A valine sits at the end of a helix, a small nonpolar knob between a glutamate and an arginine. It marks the site approached by a nanobody on our target, a Roadblock/LC7 domain-containing protein from Actinomycetota.

The target sequence: MDRAEQALTELTEISSQVAAAVLFDKSGKVVASTLPAERAERLASSARALLEAAQEVRAGELTQLEGVSGEGSVFVVRDGDRVIAAVTGHEPTAGLVFYDLKSCLRRAAEEPKAKRRTAAKPMSKRAKSSGSS

The starting nanobody: QVQLVESGGGSVQAGGSLRLSCAASGVTRSIYAMGWFRQAPGKQREFVAAIPPKRNVRYYADSVKGRFTITRDNAKNTMYLQMDSLKPEDTAVYYCNALFEYSPDFLKAYWGQGTQVTVSS

Backbone model:
């Protein structure tokens, strides 16, 4: 499982409100998804429509979008070359969703790391002078 | 709860006209911008027209310039799309949206359920 797919899986496990998510690059190509291809494309299409609606009326700087419809909300977060879109139900907690999506984008950009065991030496005794002899 | 309802769709022969309406209810803050999108079967939703925050400016997709006119009645929270010289390629479900600014970097959009426009040759 690549880093992006792992980050999306962790997102849906950690967030109580995010039901599904897709990650796509600035060209609009889906690079990872929690959904089968057809449903991933429908979510990506909804996200692109939200981005276009905002871009037609506001240039630059906009990083957070929510689109509300009869089926719930679609959230879009843009960070550099990457965009994440997520589906929630009705009346989500927008601040929390945006926080979780930003965290997911950061994790998707990190290099994989092997788990490392650290044999930290415990400290468990009172200090004594070495000259007490 | 903000709700948007489109109306005015229907069937018309090429060269004809239709006028779409989008009525907003449940509005408790100023609408930042409003617009129309459309989606033909098997295609992605595409931009048609928008009224941005500056009321004297209107944006149109190149494919509809000179044929479609977007207007807004703030007293009724209603937006209209006058569609003239209609072509078969204008056949689609037309959706309106309304954008609200919650902060400088957060916009929230509401979408209507859509109204069908069919243009026959």
């Amino acid at each position: 499982m690549d880093r992006a797919e792992q980050a999306l899986t962790e997102l849906t496990e950690i967030s109580s409100q995010v039901a599904a998510a897709v990650l796509f690059d600035k060209s609009g190509k889906v690079v990872a998804s929690t959904l089968p291809a057809e449903r991933a494309e429908r979510l990506a299409s909804s996200a692109r429509a939200l981005l276009e609606a905002a871009q037609e009326v506001r240039a630059g700087e906009l990083t957070q979008l929510e689109g509300v419809s009869g089926e719930g909300s679609v959230f879009v977060v843009r960070d550099g070359d990457r965009v994440i879109a997520a589906v929630t139900g009705h009346e989500p907690t927008a601040g929390l969703v945006f926080y979780d999506l930003k965290s997911c984008l950061r994790r998707a950009a990190e290099e994989p790391k092997a788990k490392r065991r650290t044999a930290a030496k415990p400290m468990s005794k009172r200090a004594k002078s070495s000259g007490s002899s | 709860q903000v709700q948007l309802v489109e109306s005015g769709g229907g069937s018309v022969q090429a060269g004809g006209s239709l006028r779409l309406s989008c009525a907003a209810s449940g509005v408790t803050r100023s609408i930042y911008a409003m617009g129309w999108f459309r989606q033909a079967p098997g295609k992605q939703r595409e931009f048609v027209a928008a009224i941005p925050p500056k009321r004297n400016v209107r944006y149109y997709a190149d494919s509809v310039k000179g044929r479609f006119t977007i207007t807004r009645d703030n007293a009724k929270n209603t937006m209209y799309l006058q569609m003239d010289s209609l072509k078969p390629e204008d056949t689609a479900v037309y959706y309106c949206n309304a954008l609200f600014e919650y902060s400088p970097d957060f916009l929230k959009a509401y979408w209507g359920q859509g109204t069908q426009v069919t243009v026959s040759s």

Every structure here, and every verdict that binding rises, falls or holds steady, is computed rather than measured. Numbering runs sequentially along each chain, with no antibody scheme, and all mutations are in the binder.

That valine is target Val57, and binder Ala33, Pro52 and Pro53 gather around it. Framework residues Phe37 and Phe47 lie against the same helix. Alongside, the binder's CDR3 and the following Trp111 pair backbone to backbone with the target strand from Gln64 to Val68. Each step alters the best design so far, the incumbent.

What happens when the starting design receives p.Pro52Lys and p.Pro104Met? Predicted affinity is higher, and both mutations enter the incumbent. In CDR2, Lys52 keeps the proline's contact with target Val57 and adds a hydrogen bond to its backbone. Carbonyls at the end of a helix often lack partners, so a donor plausibly suits this spot. In CDR3, Met104 retains the backbone hydrogen bond to target Arg58. Either mutation could carry the gain.

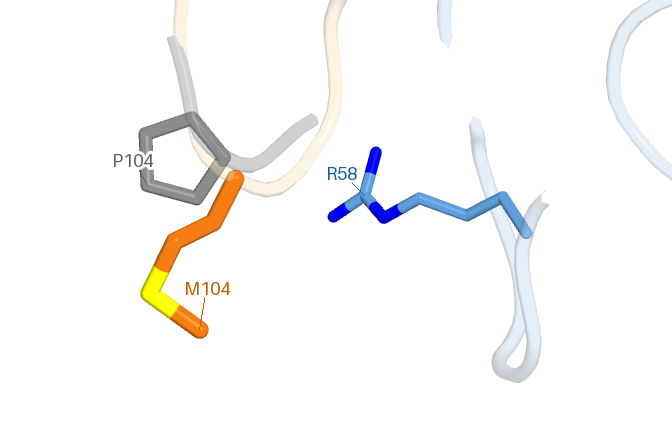
Binder p.Pro104Met beside target Arg58, with the old side chain gray, the new one orange and the target blue. Here and below, any dashes link polar atoms that lie close in one sampled model; the description keeps to bonds found in a majority of the models.

How does the design respond to p.Tyr59Trp with p.Asp105Gly? It scores far below the incumbent. Trp59 in CDR2 touches target Val57, as tyrosine does. Gly105 keeps the backbone pairing with target Gln64 but loses a hydrogen bond to Thr63, and neighboring binder Phe106 lets go of target Leu65 and Glu66. Flexible glycine may loosen the start of the paired strand, though the bulky tryptophan could also be responsible.

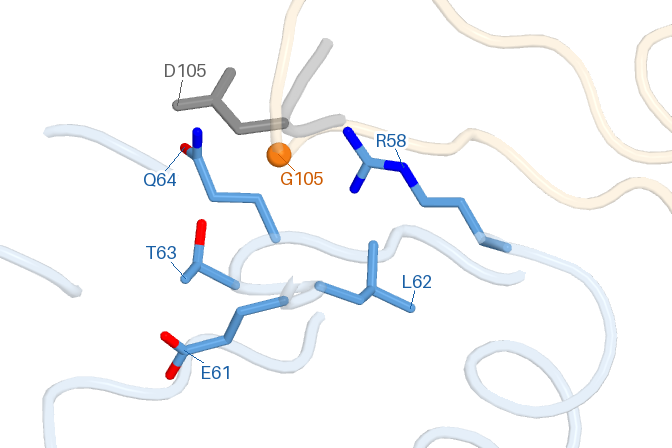
Binder p.Asp105Gly near target Leu62, Thr63 and Gln64.

What about p.Asp105Ala together with p.Phe106Thr? This is a much poorer predicted binder, and it is set aside. Ala105 bonds to target Thr63 and Gln64 through backbone alone. Thr106 hydrogen-bonds to target Gln64 and still reaches Phe98, but lacks the ring's contacts with Leu65 and Glu66. A small polar side chain probably covers this surface less well.

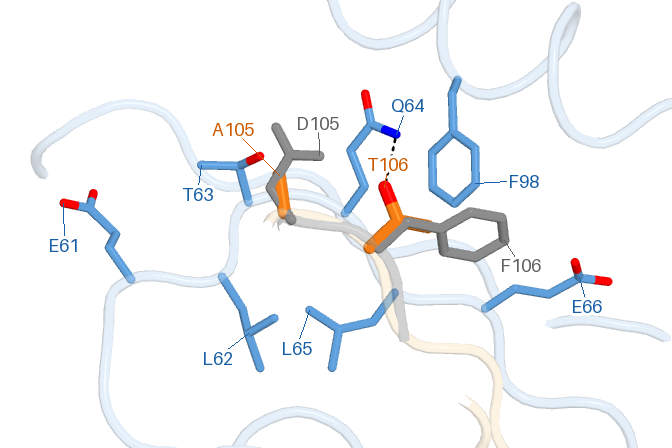
Binder p.Phe106Thr and p.Asp105Ala with target Thr63, Gln64, Leu65, Glu66 and Phe98.

Where do p.Tyr32Phe and p.Ala109Phe leave the design? Predicted affinity is lower, so neither stays. In CDR1, Phe32 keeps the tyrosine's contacts with target Val57 and Arg58. Position 109, previously a backbone partner of target Glu66 and Val68, now also pushes a ring among Leu50, Ala53, Ala54 and Leu65. More contact need not mean a better fit: the ring may crowd the space between helix and strand, or the hydroxyl at binder position 32 may be missed.

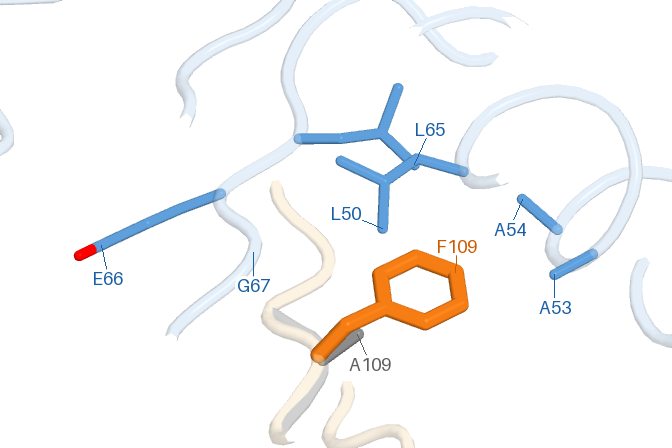
Binder p.Ala109Phe among target Leu50, Ala53, Ala54 and Leu65.

And if the mutations are p.Tyr59Leu and p.Ala109Val? The result scores above the incumbent and replaces it. Leu59 takes over the contact with target Val57. Val109 preserves the strand pairing and reaches target Leu50, which alanine does not. Valine favors strand geometry and may supply about as much bulk as this space accepts, although its effect is not separated from the leucine's.

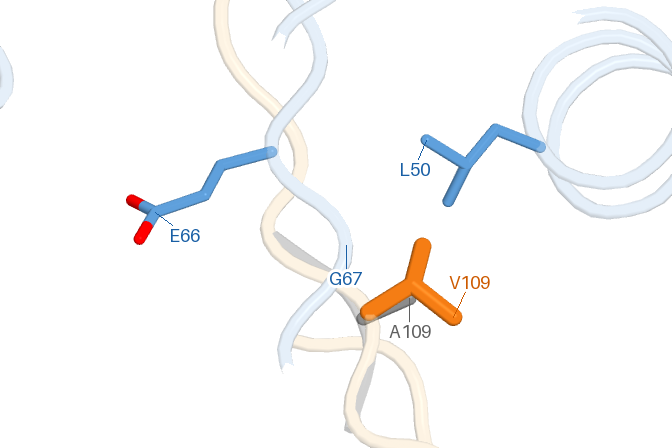
Binder p.Ala109Val with target Leu50, Glu66 and Gly67.

What follows from p.Lys52Phe and p.Lys108His? They are expected to reduce affinity sharply, and both lysines stay. In the incumbent, Lys52 bonds to the backbone of target Val57, while Lys108 lies across target Glu66 and Val68 and forms a salt bridge with the glutamate. The variant cannot be placed reliably on the target, so its contacts are unknown. Chemistry suggests two losses, since a phenyl ring cannot donate that hydrogen bond and histidine is mostly uncharged.

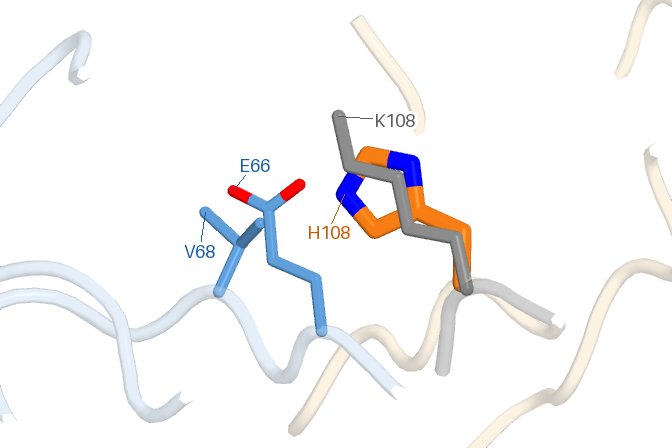
Binder p.Lys108His with target Glu66 and Val68.

How does p.Lys52Ser fare alongside p.Leu107Phe? The pair is far inferior by the score and is dropped. Ser52 touches target Val57 without bonding to its backbone. Phe107 keeps the strand pairing but exchanges the leucine's contact with target Ala54 for one with Arg58, which loses its salt bridge to binder Glu101. The flat ring may sit poorly where a branched leucine tucks in.

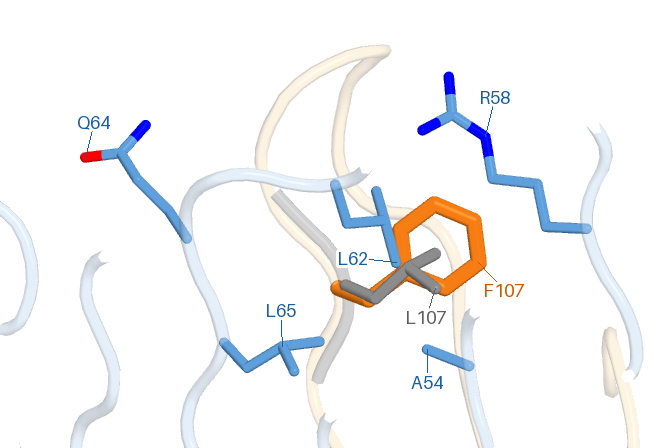
Binder p.Leu107Phe among target Ala54, Arg58, Leu62 and Leu65.

What does p.Leu107Tyr do in company with p.Lys108His? Predicted affinity is much lower, leaving the incumbent in place. Leu107 normally nestles against target Ala54, Leu62 and Leu65, and Lys108 pairs with target Glu66. The new complex is too uncertain for its contacts to be read. A polar ring in a nonpolar recess is one suspect; the histidine, present in both variants with uncertain placement, is another.

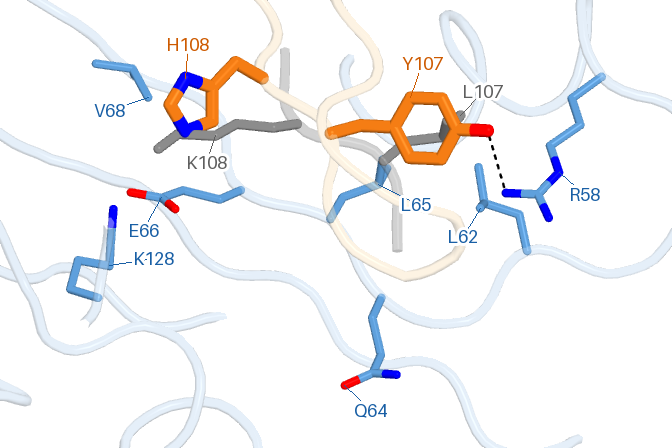
Binder p.Leu107Tyr and p.Lys108His with target Arg58, Leu62, Leu65, Glu66 and Val68.

Suppose CDR1 takes both p.Tyr32Phe and p.Ala33Val: what then? The design scores far below the incumbent and goes no further. In the current incumbent, Tyr32 rests on target Val57 and Arg58 and hydrogen-bonds to the Val57 backbone; Phe32 keeps only Arg58. Val33 touches target Val57, as alanine does. Both steps containing Phe32 lose ground, which suggests a role for the hydroxyl without isolating it.

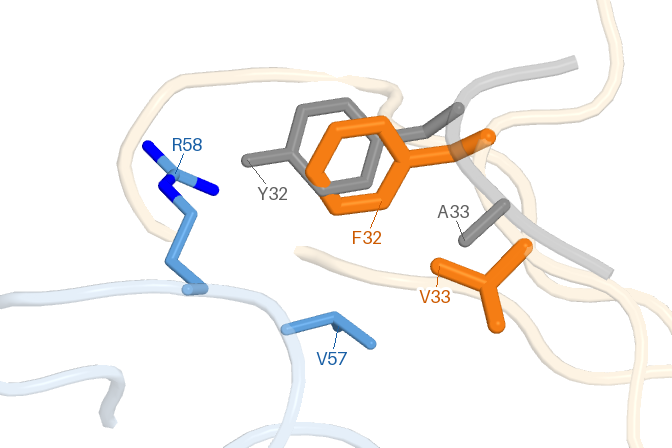
Binder p.Tyr32Phe and p.Ala33Val beside target Val57 and Arg58.

What is the effect of p.Asn97Gln and p.Tyr110Lys, at opposite ends of CDR3? They make a far poorer predicted binder and are discarded. Gln97, like asparagine, only grazes the target helix, and Lys110 still meets target Val68. Elsewhere, binder Tyr32 and Ala33 lose their packing against target Val57. The longer glutamine may nudge the helix away, or lysine may cover Val68 less well than a ring.

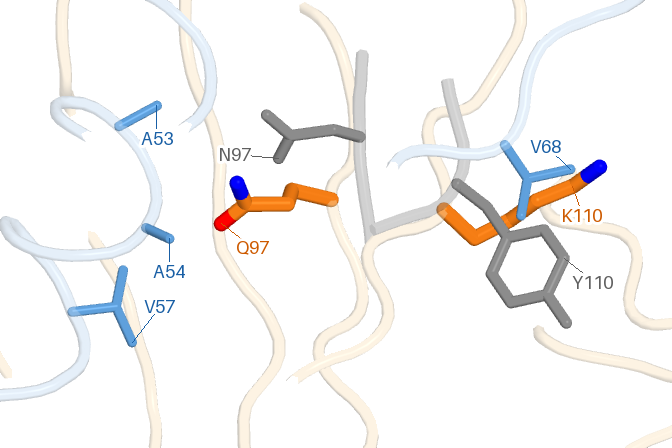
Binder p.Tyr110Lys and p.Asn97Gln with target Ala53, Ala54, Val57 and Val68.

How do p.Lys52Met and p.Tyr110Val compare with the incumbent? Their predicted affinity is far lower, so it stands. Met52 retains contact with target Val57 but has no amine to offer its backbone. Val110 scarcely reaches target Val68, against which tyrosine lies. Each mutation gives something up, and the cost may be shared.

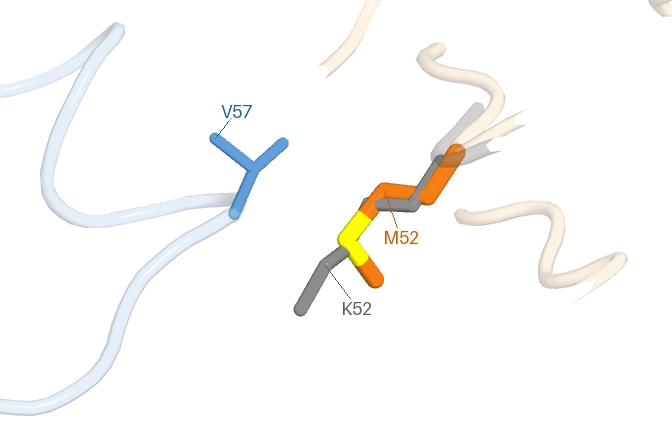
Binder p.Lys52Met next to target Val57.

What comes of placing p.Ala50Phe and p.Lys52Trp in CDR2? The variant is inferior by the score and is not kept. Whereas Ala50 hardly meets target Val57, Phe50 spreads over Ala53, Glu56 and Val57. Trp52 maintains a hydrogen bond to the target Val57 backbone and adds contact with Glu56. These richer contacts do not explain the decline.

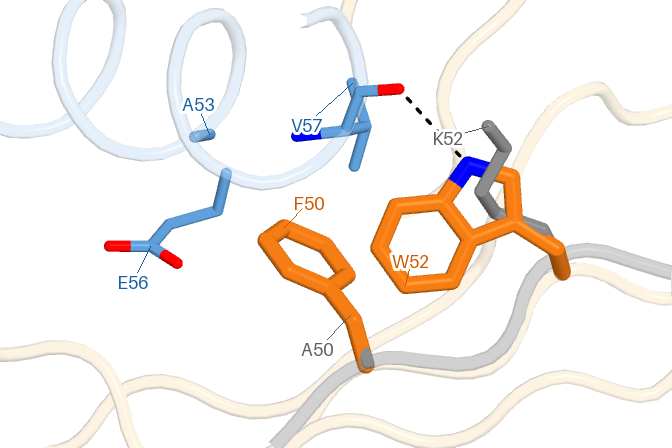
Binder p.Ala50Phe and p.Lys52Trp with target Ala53, Glu56 and Val57.

Which way do p.Tyr32Gln and p.Lys52Met move the prediction? They are expected to reduce affinity, and the incumbent holds. Both new side chains touch target Val57, but neither reproduces its predecessor's hydrogen bond to that backbone, and Gln32 also loses target Arg58. This fits the idea that the helix end favors well-placed donors as well as nonpolar cover.

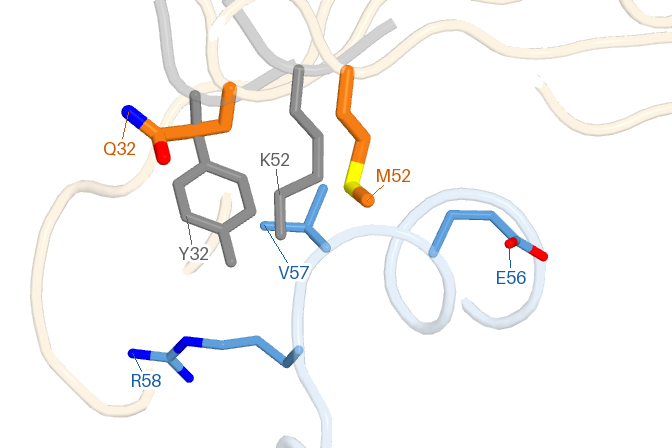
Binder p.Tyr32Gln and p.Lys52Met around target Glu56, Val57 and Arg58.

What happens with p.Leu59Tyr and p.Glu101Met? The design is a better predicted binder and becomes the incumbent. The restored Tyr59 touches target Arg58 as well as Val57. Met101 gives up the glutamate's salt bridge to target Arg58 and settles against Leu62, while binder Asp105 gains hydrogen bonds to target Thr63. An exposed salt bridge competes with water, so trading it for nonpolar contact may pay, but the tyrosine could equally contribute.

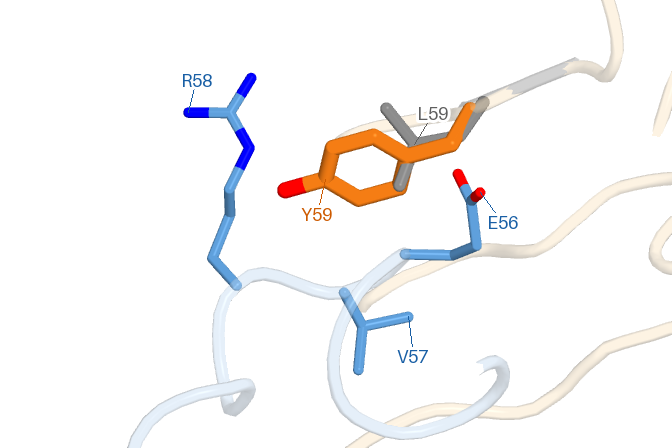
Binder p.Leu59Tyr with target Glu56, Val57 and Arg58.

How does this incumbent take p.Ala50Asn and p.Leu99Tyr? Predicted affinity is about the same, and the pair is not adopted. Asn50 reaches farther than alanine, meeting target Val57 and bonding to the Glu56 backbone. In CDR3, Tyr99 adds target Val57 to the leucine's contact with Ala53. Losses elsewhere, including binder Trp111 against target Leu50, may offset these gains.

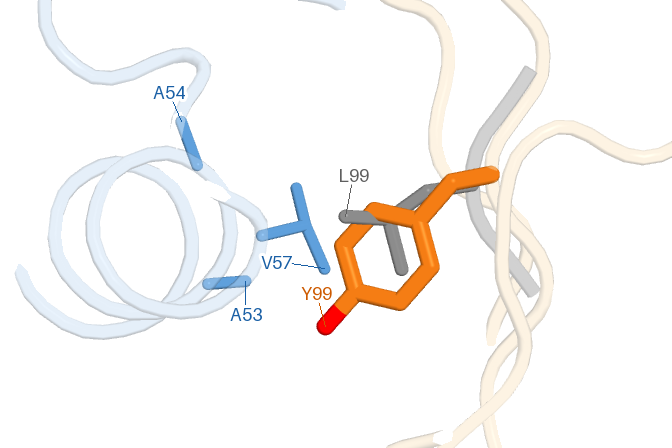
Binder p.Leu99Tyr near target Ala53, Ala54 and Val57.

What if the same positions receive p.Ala50Ser and p.Leu99Met? The variant scores roughly level with the incumbent, which remains. Ser50 only brushes target Glu56 and Val57. Met99 spans target Ala53 and Val57, while binder Trp111 again parts from target Leu50. These two positions appear to tolerate some variety without benefiting from it.

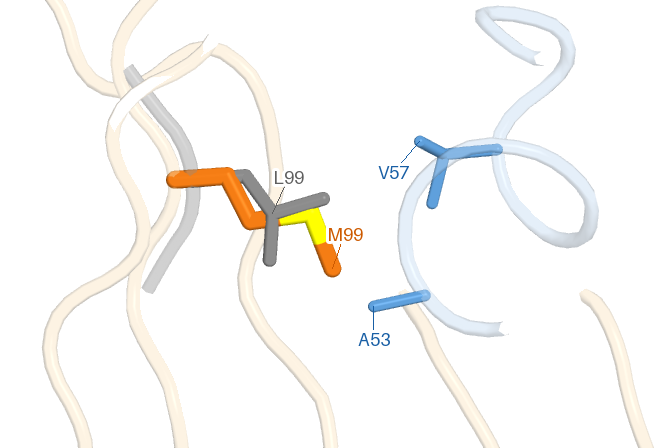
Binder p.Leu99Met beside target Ala53 and Val57.

Where do p.Tyr59Phe and p.Asp105Glu lead? They leave predicted affinity essentially unchanged and are not carried forward. Phe59 meets target Val57 and Arg58 just as tyrosine does, suggesting that this hydroxyl is dispensable. Glu105 loses the aspartate's bonds to target Thr63 but keeps the backbone pairing with Gln64. Losing those side-chain bonds is therefore unlikely to be the whole reason for the earlier declines with glycine and alanine here.

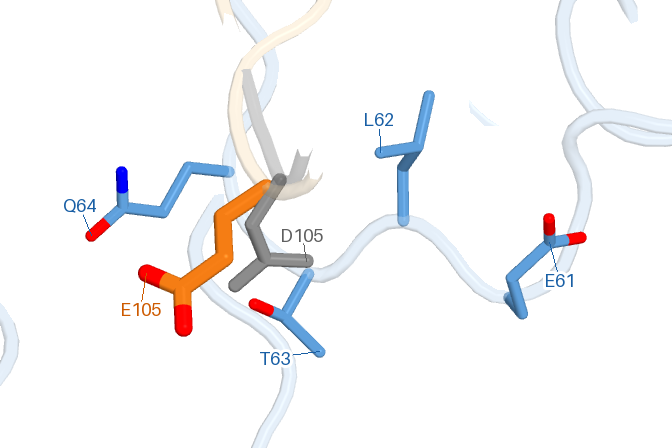
Binder p.Asp105Glu with target Glu61, Leu62, Thr63 and Gln64.

The best design overall is the incumbent formed by p.Leu59Tyr and p.Glu101Met, and it scores far above the start, with a confidently predicted interface. Because position 59 has returned to tyrosine, its net mutations are p.Pro52Lys, p.Glu101Met, p.Pro104Met and p.Ala109Val.

Its sequence: QVQLVESGGGSVQAGGSLRLSCAASGVTRSIYAMGWFRQAPGKQREFVAAIKPKRNVRYYADSVKGRFTITRDNAKNTMYLQMDSLKPEDTAVYYCNALFMYSMDFLKVYWGQGTQVTVSS

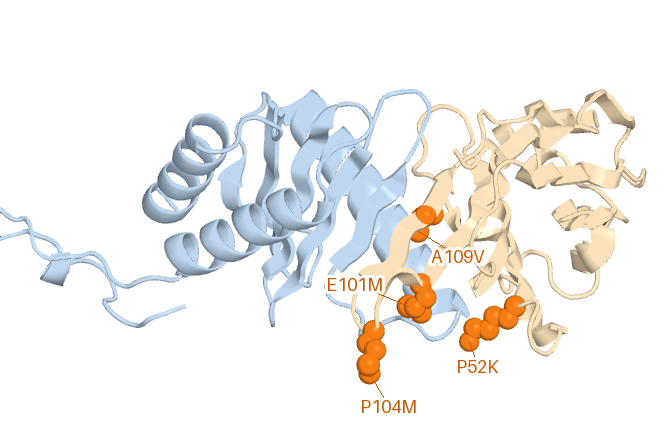
The whole final complex, with the target pale blue, the binder pale orange and side chains that differ from the start as orange spheres.

What, then, does this target want? Since the mutations come in pairs, preferences at single positions are inferences. The predictions favor a binder strand paired with target Gln64, Glu66 and Val68. Along it, they favor an aromatic ring at 106, leucine at 107 against target Ala54 and Leu62, a positive lysine at 108 facing target Glu66, a compact valine at 109 toward target Leu50, and tyrosine at 110 over target Val68. Binder position 105 accepts either acidic residue, and a nonpolar methionine at 101 suits target Leu62.

Around target Val57, the predictions favor binder Tyr32 and Lys52, which both cover the valine and hydrogen-bond to its backbone, together with a small Ala33 and either tyrosine or phenylalanine at 59. Binder positions 50 and 99 allow some latitude. The predictions disfavor designs that remove those donors, put aromatic rings at 52, 107 or 109, replace Lys108 with histidine, or shrink the side chains at 105, 106 or 110. On this surface, extra bulk can add contacts while predicted affinity falls, so size and placement are better guides than the amount of contact.